Student: The target is the S1 motif domain of exosome complex component Rrp4 from Methanothermus fervidus. Its site spans several strands, the adjoining loops and a short stretch of helix. The binder is an antibody Fv, numbered sequentially along each chain.

Target sequence: NDSVIGKVVDVKFARWIVDIRSPYSAILPVSEVIDKGKKNLEEIFGIGDTLFLKIIEVDEVKKVKLGLH

Starting binder: VH: EVQLVQSGAEVKKPGESLKISCKGSGYTFTDHDTGWVRQMPGKGLEWMGLILPKLGLTEYSPSFQGQVTISADKSITTAYLQWSSLKASDTAMYYCARLGQFPGSEDQSWGQGTLVTVSS VL: DIVMTQTPLSSPVTLGQPASISCRSSQSLYGPYLPTGLSWLQQRPGQPPRLLIYEVSNRASGVPDRFSGSGAGTDFTLKISRVEAEDVGVYYCMQDSQFPDTFGGGTKVEIK

Predicted complex (target, then binder):
């Protein structure tokens, strides 16, 4: 219900941009993935990786915050 | 109710160190990037860099990489901008800003500014 | 770095008349997966910047409806339908679609 399959399409400061095959903009914040800072986010998840993610938050303007299970 | 309150004006000499502060309140400090912006006298705005306090992650605009240090103390919801050795060309107004997680976010708030004057 | 070019540099305007400010980015700010990161800021004399328009065309809270933003891709416009004395200041476009965030050079609006 609160899960989605998404593909990493970009890496920005402290977050991955994820295509969840919808008009919604979706991000995976690095804080949902690791407990300490890491400069090379691409080494964790790269562009093209397909991930099974949970939906943490959806705001009123079609923006989605994702997380790991 | 969101507020960013910056430390007071500074008058310094070249070669001195300086650390200025930006205390955020009225929001979850660790959920937002905090950025620093320089405005030289009579000039426009320039982004210097960002910090995500939750993880201590920073990223600097290329012209500021190695020139300043951005840091935060999340226990007191405060971001910092610091120089190890000031130059006269560092004379400027410095602003901190809270930013949202998405481009073009309405979650943008500005501090009142800290004037730094560096002269011999 | 994305270069933001504003025109005009100065816009002296008679009270009650419209003003139009143009901002052009060196590469498209469109992204199919994220909102367009184009904002307009107002800096009144002696004050910090203030968010005026976010996400190209949305007015921030408390911003009068005489301010409107429009555009797409690389070309963006801020319009003030009827300039009032309180609108004097410098206006900046800003992009945060791609780090580093960058500002336009600013447009000074003043009453003649």
């Amino acid at each position: 219900n609160d899960s989605v399959i998404g593909k990493v399409v970009d890496v920005k400061f402290a977050r991955w941009i994820v295509d969840i095959r919808s008009p919604y903009s979706a991000i995976l914040p690095v804080s949902e993935v690791i407990d300490k800072g890491k400069k090379n986010l691409e080494e964790i998840f790269g562009i093209g990786d397909t991930l099974f993610l949970k939906i943490i938050e959806v705001d009123e303007v079609k923006k989605v915050k994702l997380g790991l299970h | 109710e969101v507020q960013l309150v910056q430390s007071g004006a500074e008058v310094k000499k070249p070669g001195e160190s300086l650390k200025i502060s930006c205390k955020g309140s009225g929001y979850t400090f660790t959920d937002h990037d905090t950025g620093w912006v320089r405005q030289m006298p009579g000039k426009g705005l320039e982004w210097m860099g960002l910090i995500l306090p939750k993880l201590g992650l920073t990223e600097y605009s290329p012209s500021f990489q190695g020139q300043v240090t951005i840091s935060a103390d999340k226990s007191i919801t405060t971001a910092y901008l610091q120089w190890s050795s000031l130059k006269a060309s560092d004379t400027a107004m410095y602003y901190c800003a809270r930013l949202g997680q998405f481009p073009g976010s309405e979650d943008q708030s500005w501090g009142q500014g800290t004037l730094v004057t560096v002269s011999s | 770095d994305i270069v933001m070019t504003q025109t005009p540099l100065s816009s002296p305007v008679t009270l009650g008349q419209p003003a139009s400010i143009s901002c052009r980015s060196s590469q498209s700010l469109y992204g199919p997966y994220l909102p367009t990161g184009l904002s307009w800021l107002q800096q009144r004399p002696g004050q910090p910047p203030r968010l005026l328009i976010y996400e190209v065309s949305n007015r921030a809270s408390g911003v009068p409806d005489r301010f409107s933003g429009s555009g797409a891709g690389t070309d963006f416009t801020l319009k003030i339908s009827r300039v009032e004395a309180e609108d004097v200041g410098v206006y900046y476009c800003m992009q945060d679609s791609q780090f580093p965030d960058t500002f336009g050079g600013g447009t000074k609006v003043e009453i003649k």

How should I read the comparisons?

Tutor: Every structure and outcome here comes from computation rather than measurement. Each round is compared with the reference, the best design so far. Binder residues carry a VH or VL label, and the others belong to the target.

Student: Pick the word for the predicted binding of VH T58Y/VL S97D: stronger or weaker?

Tutor: Neither; about equal, so the starting design remains the reference. VH position 58 only grazes target F13, whether threonine or tyrosine. VL D97 keeps the serine's backbone hydrogen bond to K12, and its charge finds no partner in this model.

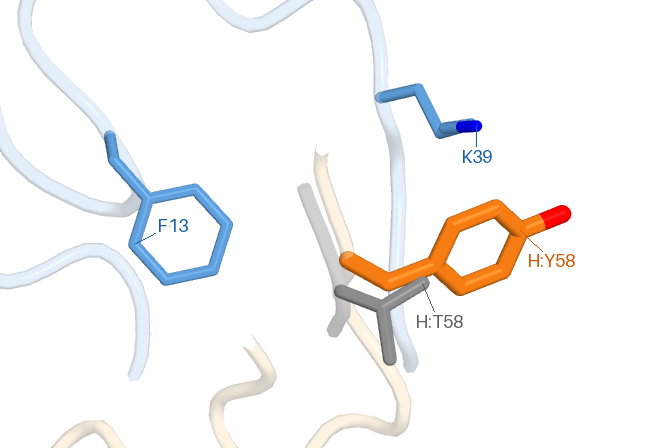
VH T58Y near target F13 and K39, with the old side chain gray, the new one orange and target residues blue. Dashes in these pictures mark polar contacts in a single prediction; the text follows the consensus of the predictions, so the two can differ.

Student: If the reference acquires VL L34I, which direction would predicted binding move?

Tutor: Probably nowhere; it stays flat, and the reference is unchanged. Leucine and isoleucine both rest against target I17, so this hydrophobic contact seems to accept either branching pattern.

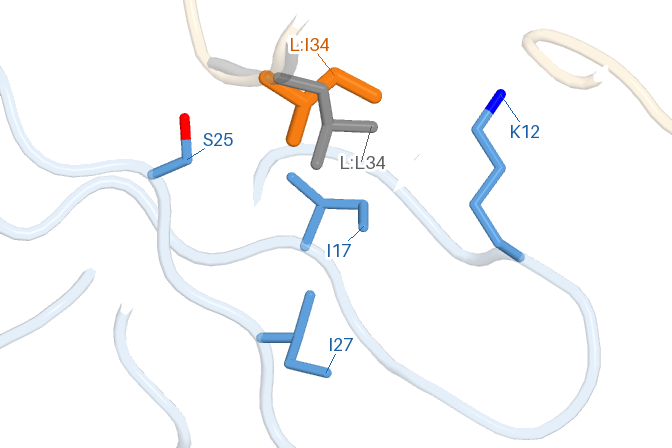
VL L34I with target K12, I17, S25 and I27.

Student: What happens to binding if we go with VH F102L/VL L34I?

Tutor: It is predicted to get far weaker, and the pair is dropped. VH F102 lies against target S25, I27 and K63, while the variant cannot be placed reliably on the target. Since VL L34I alone is neutral, losing the aromatic ring is the likelier cause.

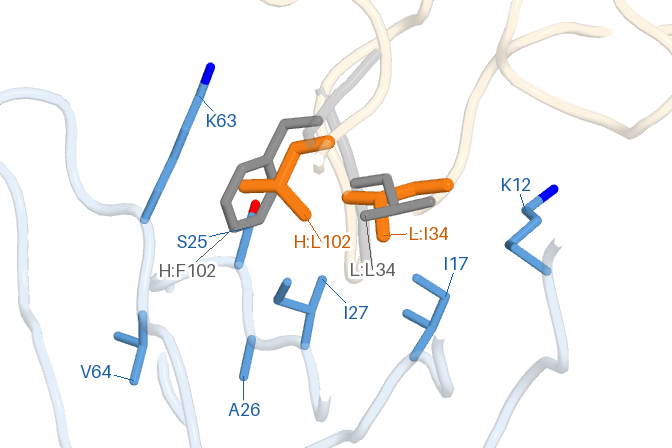
VH F102L/VL L34I among target residues including K12, I17, S25, I27 and K63.

Student: Is VH D33F/VL L34I predicted to be stronger or weaker?

Tutor: Stronger, and it becomes the reference. VH D33 touches target F13 and forms a salt bridge with R15. Phenylalanine gives up that bridge but packs against F13, A14 and R15, while VH L52 loses its contact with F13. VL I34 now reaches K12 as well as I17. A broad ring may suit this patch better than a charge, though this round cannot separate the two substitutions.

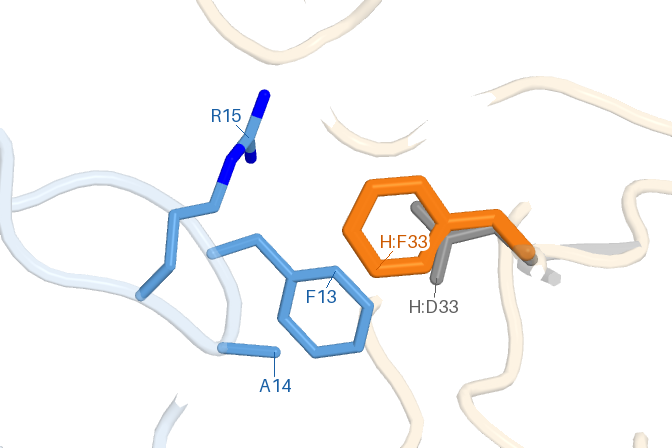
VH D33F with target F13, A14 and R15.

Student: Suppose this reference acquires VL S97D alone. Which way would modelled binding move?

Tutor: Upward, most likely, and the substitution is carried forward. The backbone hydrogen bond to target K12 remains, and the aspartate adds a salt bridge to that lysine, which plausibly explains the gain. The bridge is absent in the first round, where the same substitution has a different background and comes with VH T58Y, so its value seems to depend on context.

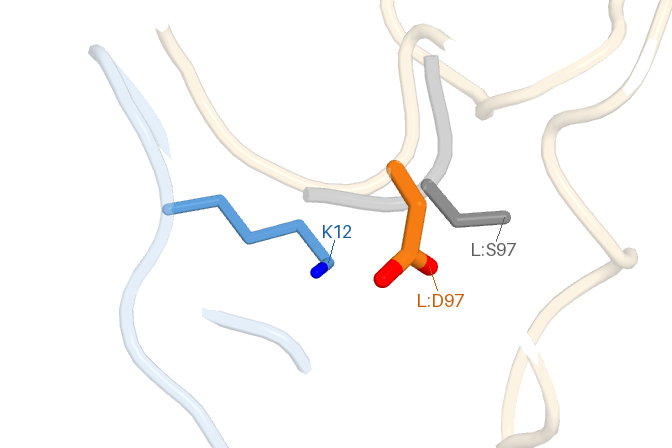
VL S97D beside target K12.

Student: What happens if we then go with VL D97T?

Tutor: Predicted binding gets much weaker, so the aspartate stays. Threonine preserves the backbone hydrogen bond but cannot form a salt bridge with K12. Both neutral hydroxyl side chains, serine and threonine, trail aspartate here, which points to the negative charge as the useful feature.

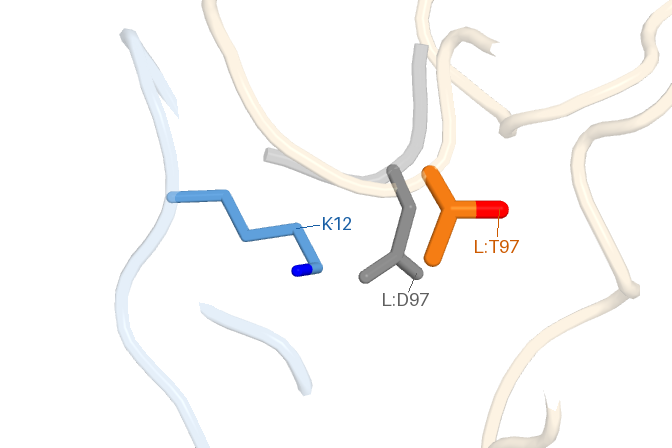
VL D97T beside target K12.

Student: Which word fits the expected binding of VL I34G, stronger or weaker?

Tutor: Weaker, by a wide margin, and we keep isoleucine. It packs against target K12 and I17, whereas glycine loses both and merely brushes S25. Removing the side chain probably uncovers hydrophobic surface, and it may also loosen the binder's CDR-L1 loop.

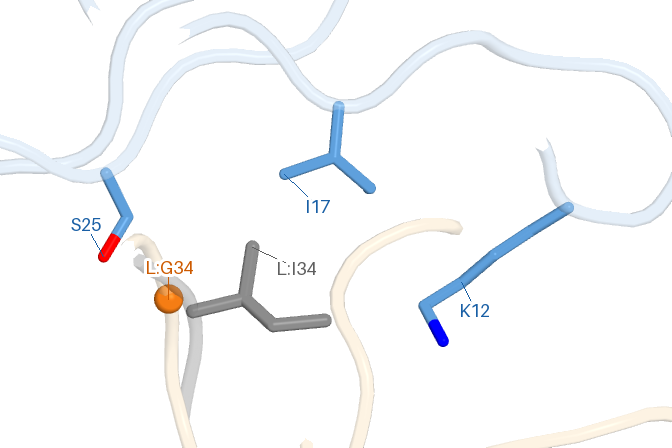
VL I34G with target K12, I17 and S25.

Student: Imagine adding VH E59Q/VL I34T. Where would predicted binding go?

Tutor: Sharply downward, so neither is kept. In the reference, VH E59 lies against target F13, and VL I34 against K12 and I17. One substitution removes a charge, and the other makes a hydrophobic side chain smaller and more polar. The variant has no dependable bound model, and either or both could be responsible.

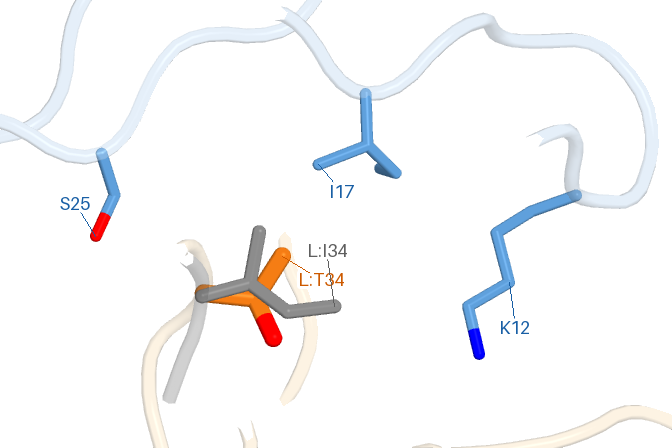
VL I34T with target K12, I17 and S25.

Student: What happens if we go back to aspartate with VH F33D?

Tutor: Computed binding gets far weaker, so phenylalanine stays. The salt bridge to target R15 returns, as does the contact between VH L52 and F13, but the ring's packing against A14 and R15 is lost. This isolates VH position 33 and suggests that covering the patch is worth more than pairing with its charge. Arginine has a flat charged group and a hydrocarbon stem, both of which can lie against a ring.

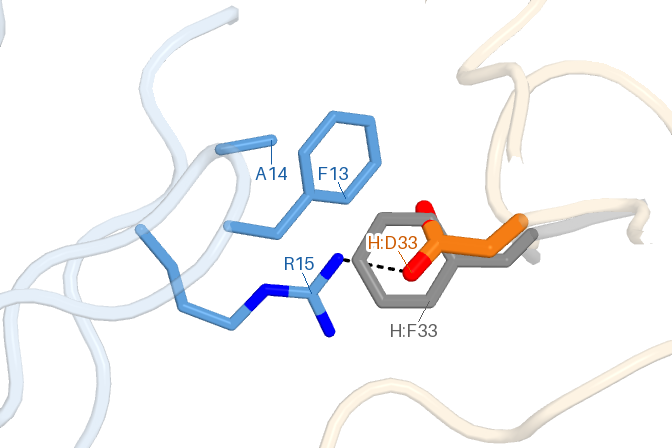
VH F33D with target F13, A14 and R15.

Student: And VH F102L by itself: stronger or weaker in the prediction?

Tutor: Much weaker, and the reference holds. This CDR-H3 phenylalanine spreads over target S25, A26, I27 and K63. With leucine, no convincing bound arrangement emerges, so its contacts are unknown. The result supports our suspicion from the third round: a smaller aliphatic group seems unable to stand in for the ring.

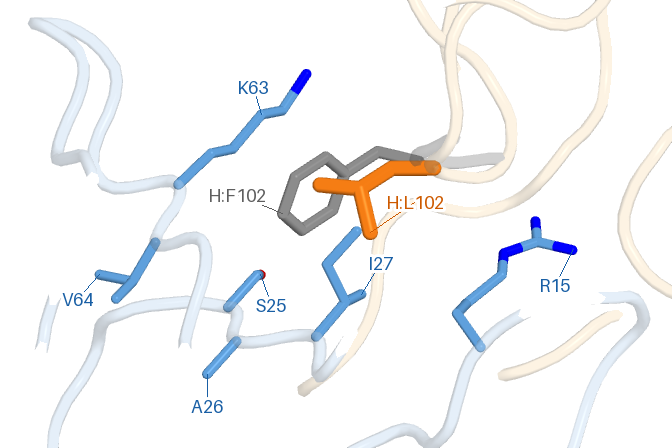
VH F102L, laid onto the earlier design's pose, near target R15, S25, A26, I27, K63 and V64.

Student: If the reference takes VH F33L, which direction is binding expected to move?

Tutor: Downward, so it is set aside. Leucine still meets target F13 but no longer packs against A14 or R15, although VH L52 picks up A14. The loss is milder than with aspartate, consistent with a hydrophobic side chain doing part of the ring's job.

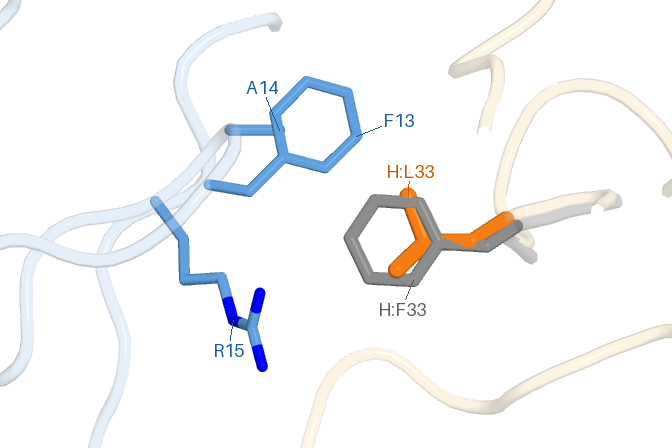
VH F33L with target F13, A14 and R15.

Student: What happens with VH F33V/VL Y33L?

Tutor: Predicted binding falls steeply, and both aromatics are retained. VH F33 covers target F13, A14 and R15, while VL Y33 sits against V9 and D19. With both rings replaced, the binder's placement is too uncertain to interpret. VH position 33 is already known to be sensitive, so we cannot tell what VL Y33L costs alone.

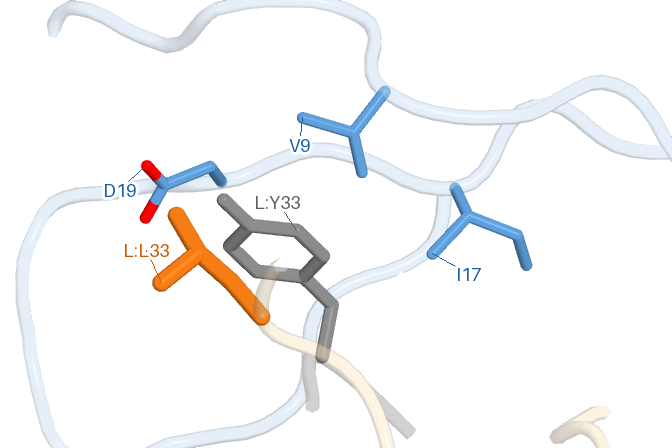
VL Y33L with target V9, I17 and D19.

Student: Pick the word for the modelled binding of VH L50F: stronger or weaker?

Tutor: Far weaker, and leucine stays. VH L50 packs against target F13, yet the larger phenylalanine hardly makes contact with it. The ring may fit poorly in that space, so an aromatic neighbor on the target does not always call for an aromatic partner.

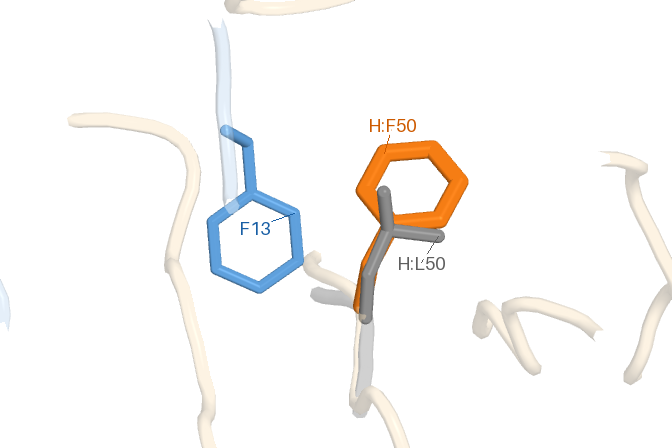
VH L50F beside target F13.

Student: Were the reference to acquire VH F102M, where would predicted binding head?

Tutor: A long way down, so phenylalanine is kept again. In place of the ring's packing on S25, A26, I27 and K63, there is no trustworthy complex to inspect. Methionine and leucine are both hydrophobic and both fare badly, suggesting that the ring's flat shape and size matter.

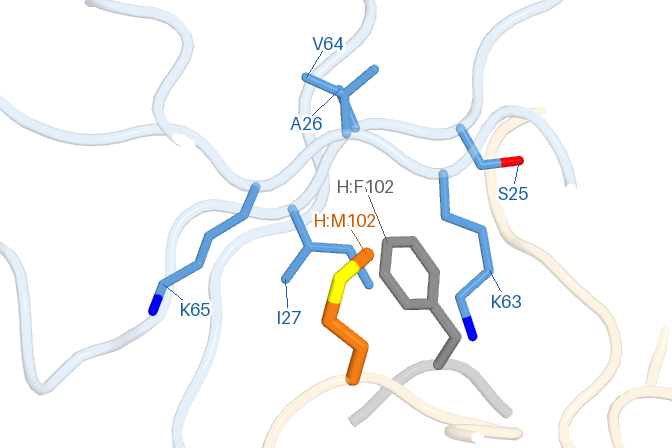
VH F102M with target S25, A26, I27, K63, V64 and K65.

Student: What happens to binding if we go with VH L52E?

Tutor: It is predicted to improve, and this becomes the reference. By now VH L52 only skims target A14 and V30, whereas glutamate packs against F13 and A14. It forms no salt bridge in the model, so the gain may come from a closer fit. The contacts do not establish a role for its charge.

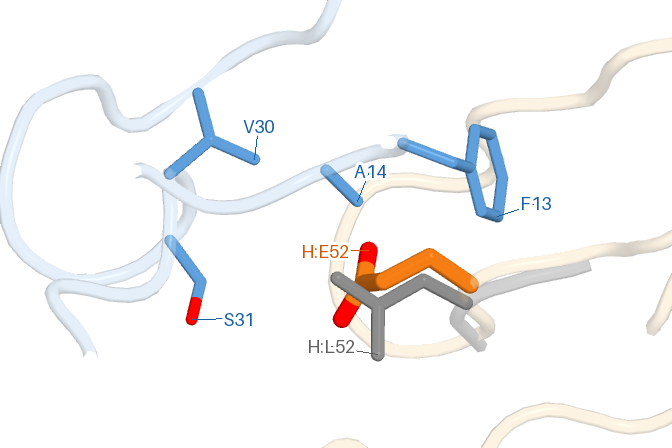
VH L52E with target F13, A14, V30 and S31.

Student: Which design comes out best overall?

Tutor: The one carrying VH D33F/L52E and VL L34I/S97D. It is predicted to bind far better than the start, and its interface is modelled with confidence.

Final binder: VH: EVQLVQSGAEVKKPGESLKISCKGSGYTFTDHFTGWVRQMPGKGLEWMGLIEPKLGLTEYSPSFQGQVTISADKSITTAYLQWSSLKASDTAMYYCARLGQFPGSEDQSWGQGTLVTVSS VL: DIVMTQTPLSSPVTLGQPASISCRSSQSLYGPYIPTGLSWLQQRPGQPPRLLIYEVSNRASGVPDRFSGSGAGTDFTLKISRVEAEDVGVYYCMQDDQFPDTFGGGTKVEIK

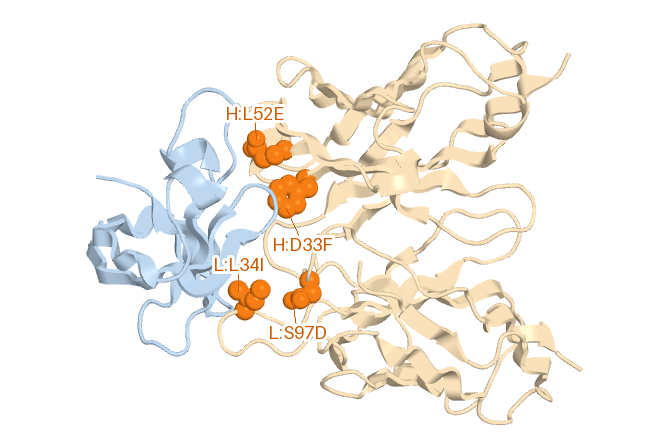
The final complex, with the target pale blue, the binder pale orange and side chains that differ from the start as orange spheres.

Student: So what does this target want from a binder?

Tutor: The predictions favor two aromatic anchors: VH F33 over target F13, A14 and R15, and VH F102 over S25, A26, I27 and K63. They also favor aspartate at VL 97 to pair with K12, a branched hydrophobic side chain at VL 34 against I17, leucine at VH 50 beside F13, and glutamate at VH 52 against F13 and A14.

VL Y33 and VH E59 also make contact, though neither is changed alone. The final model has salt bridges from VH D31 to K65 and from VL E55 to K63, whose importance is untested.

The predictions argue against replacing either anchor with a non-aromatic side chain, neutralizing VL D97, stripping VL 34 to glycine or putting phenylalanine at VH 50. They reward a salt bridge added to an existing contact, as at K12, but not one that costs broad packing, as at R15.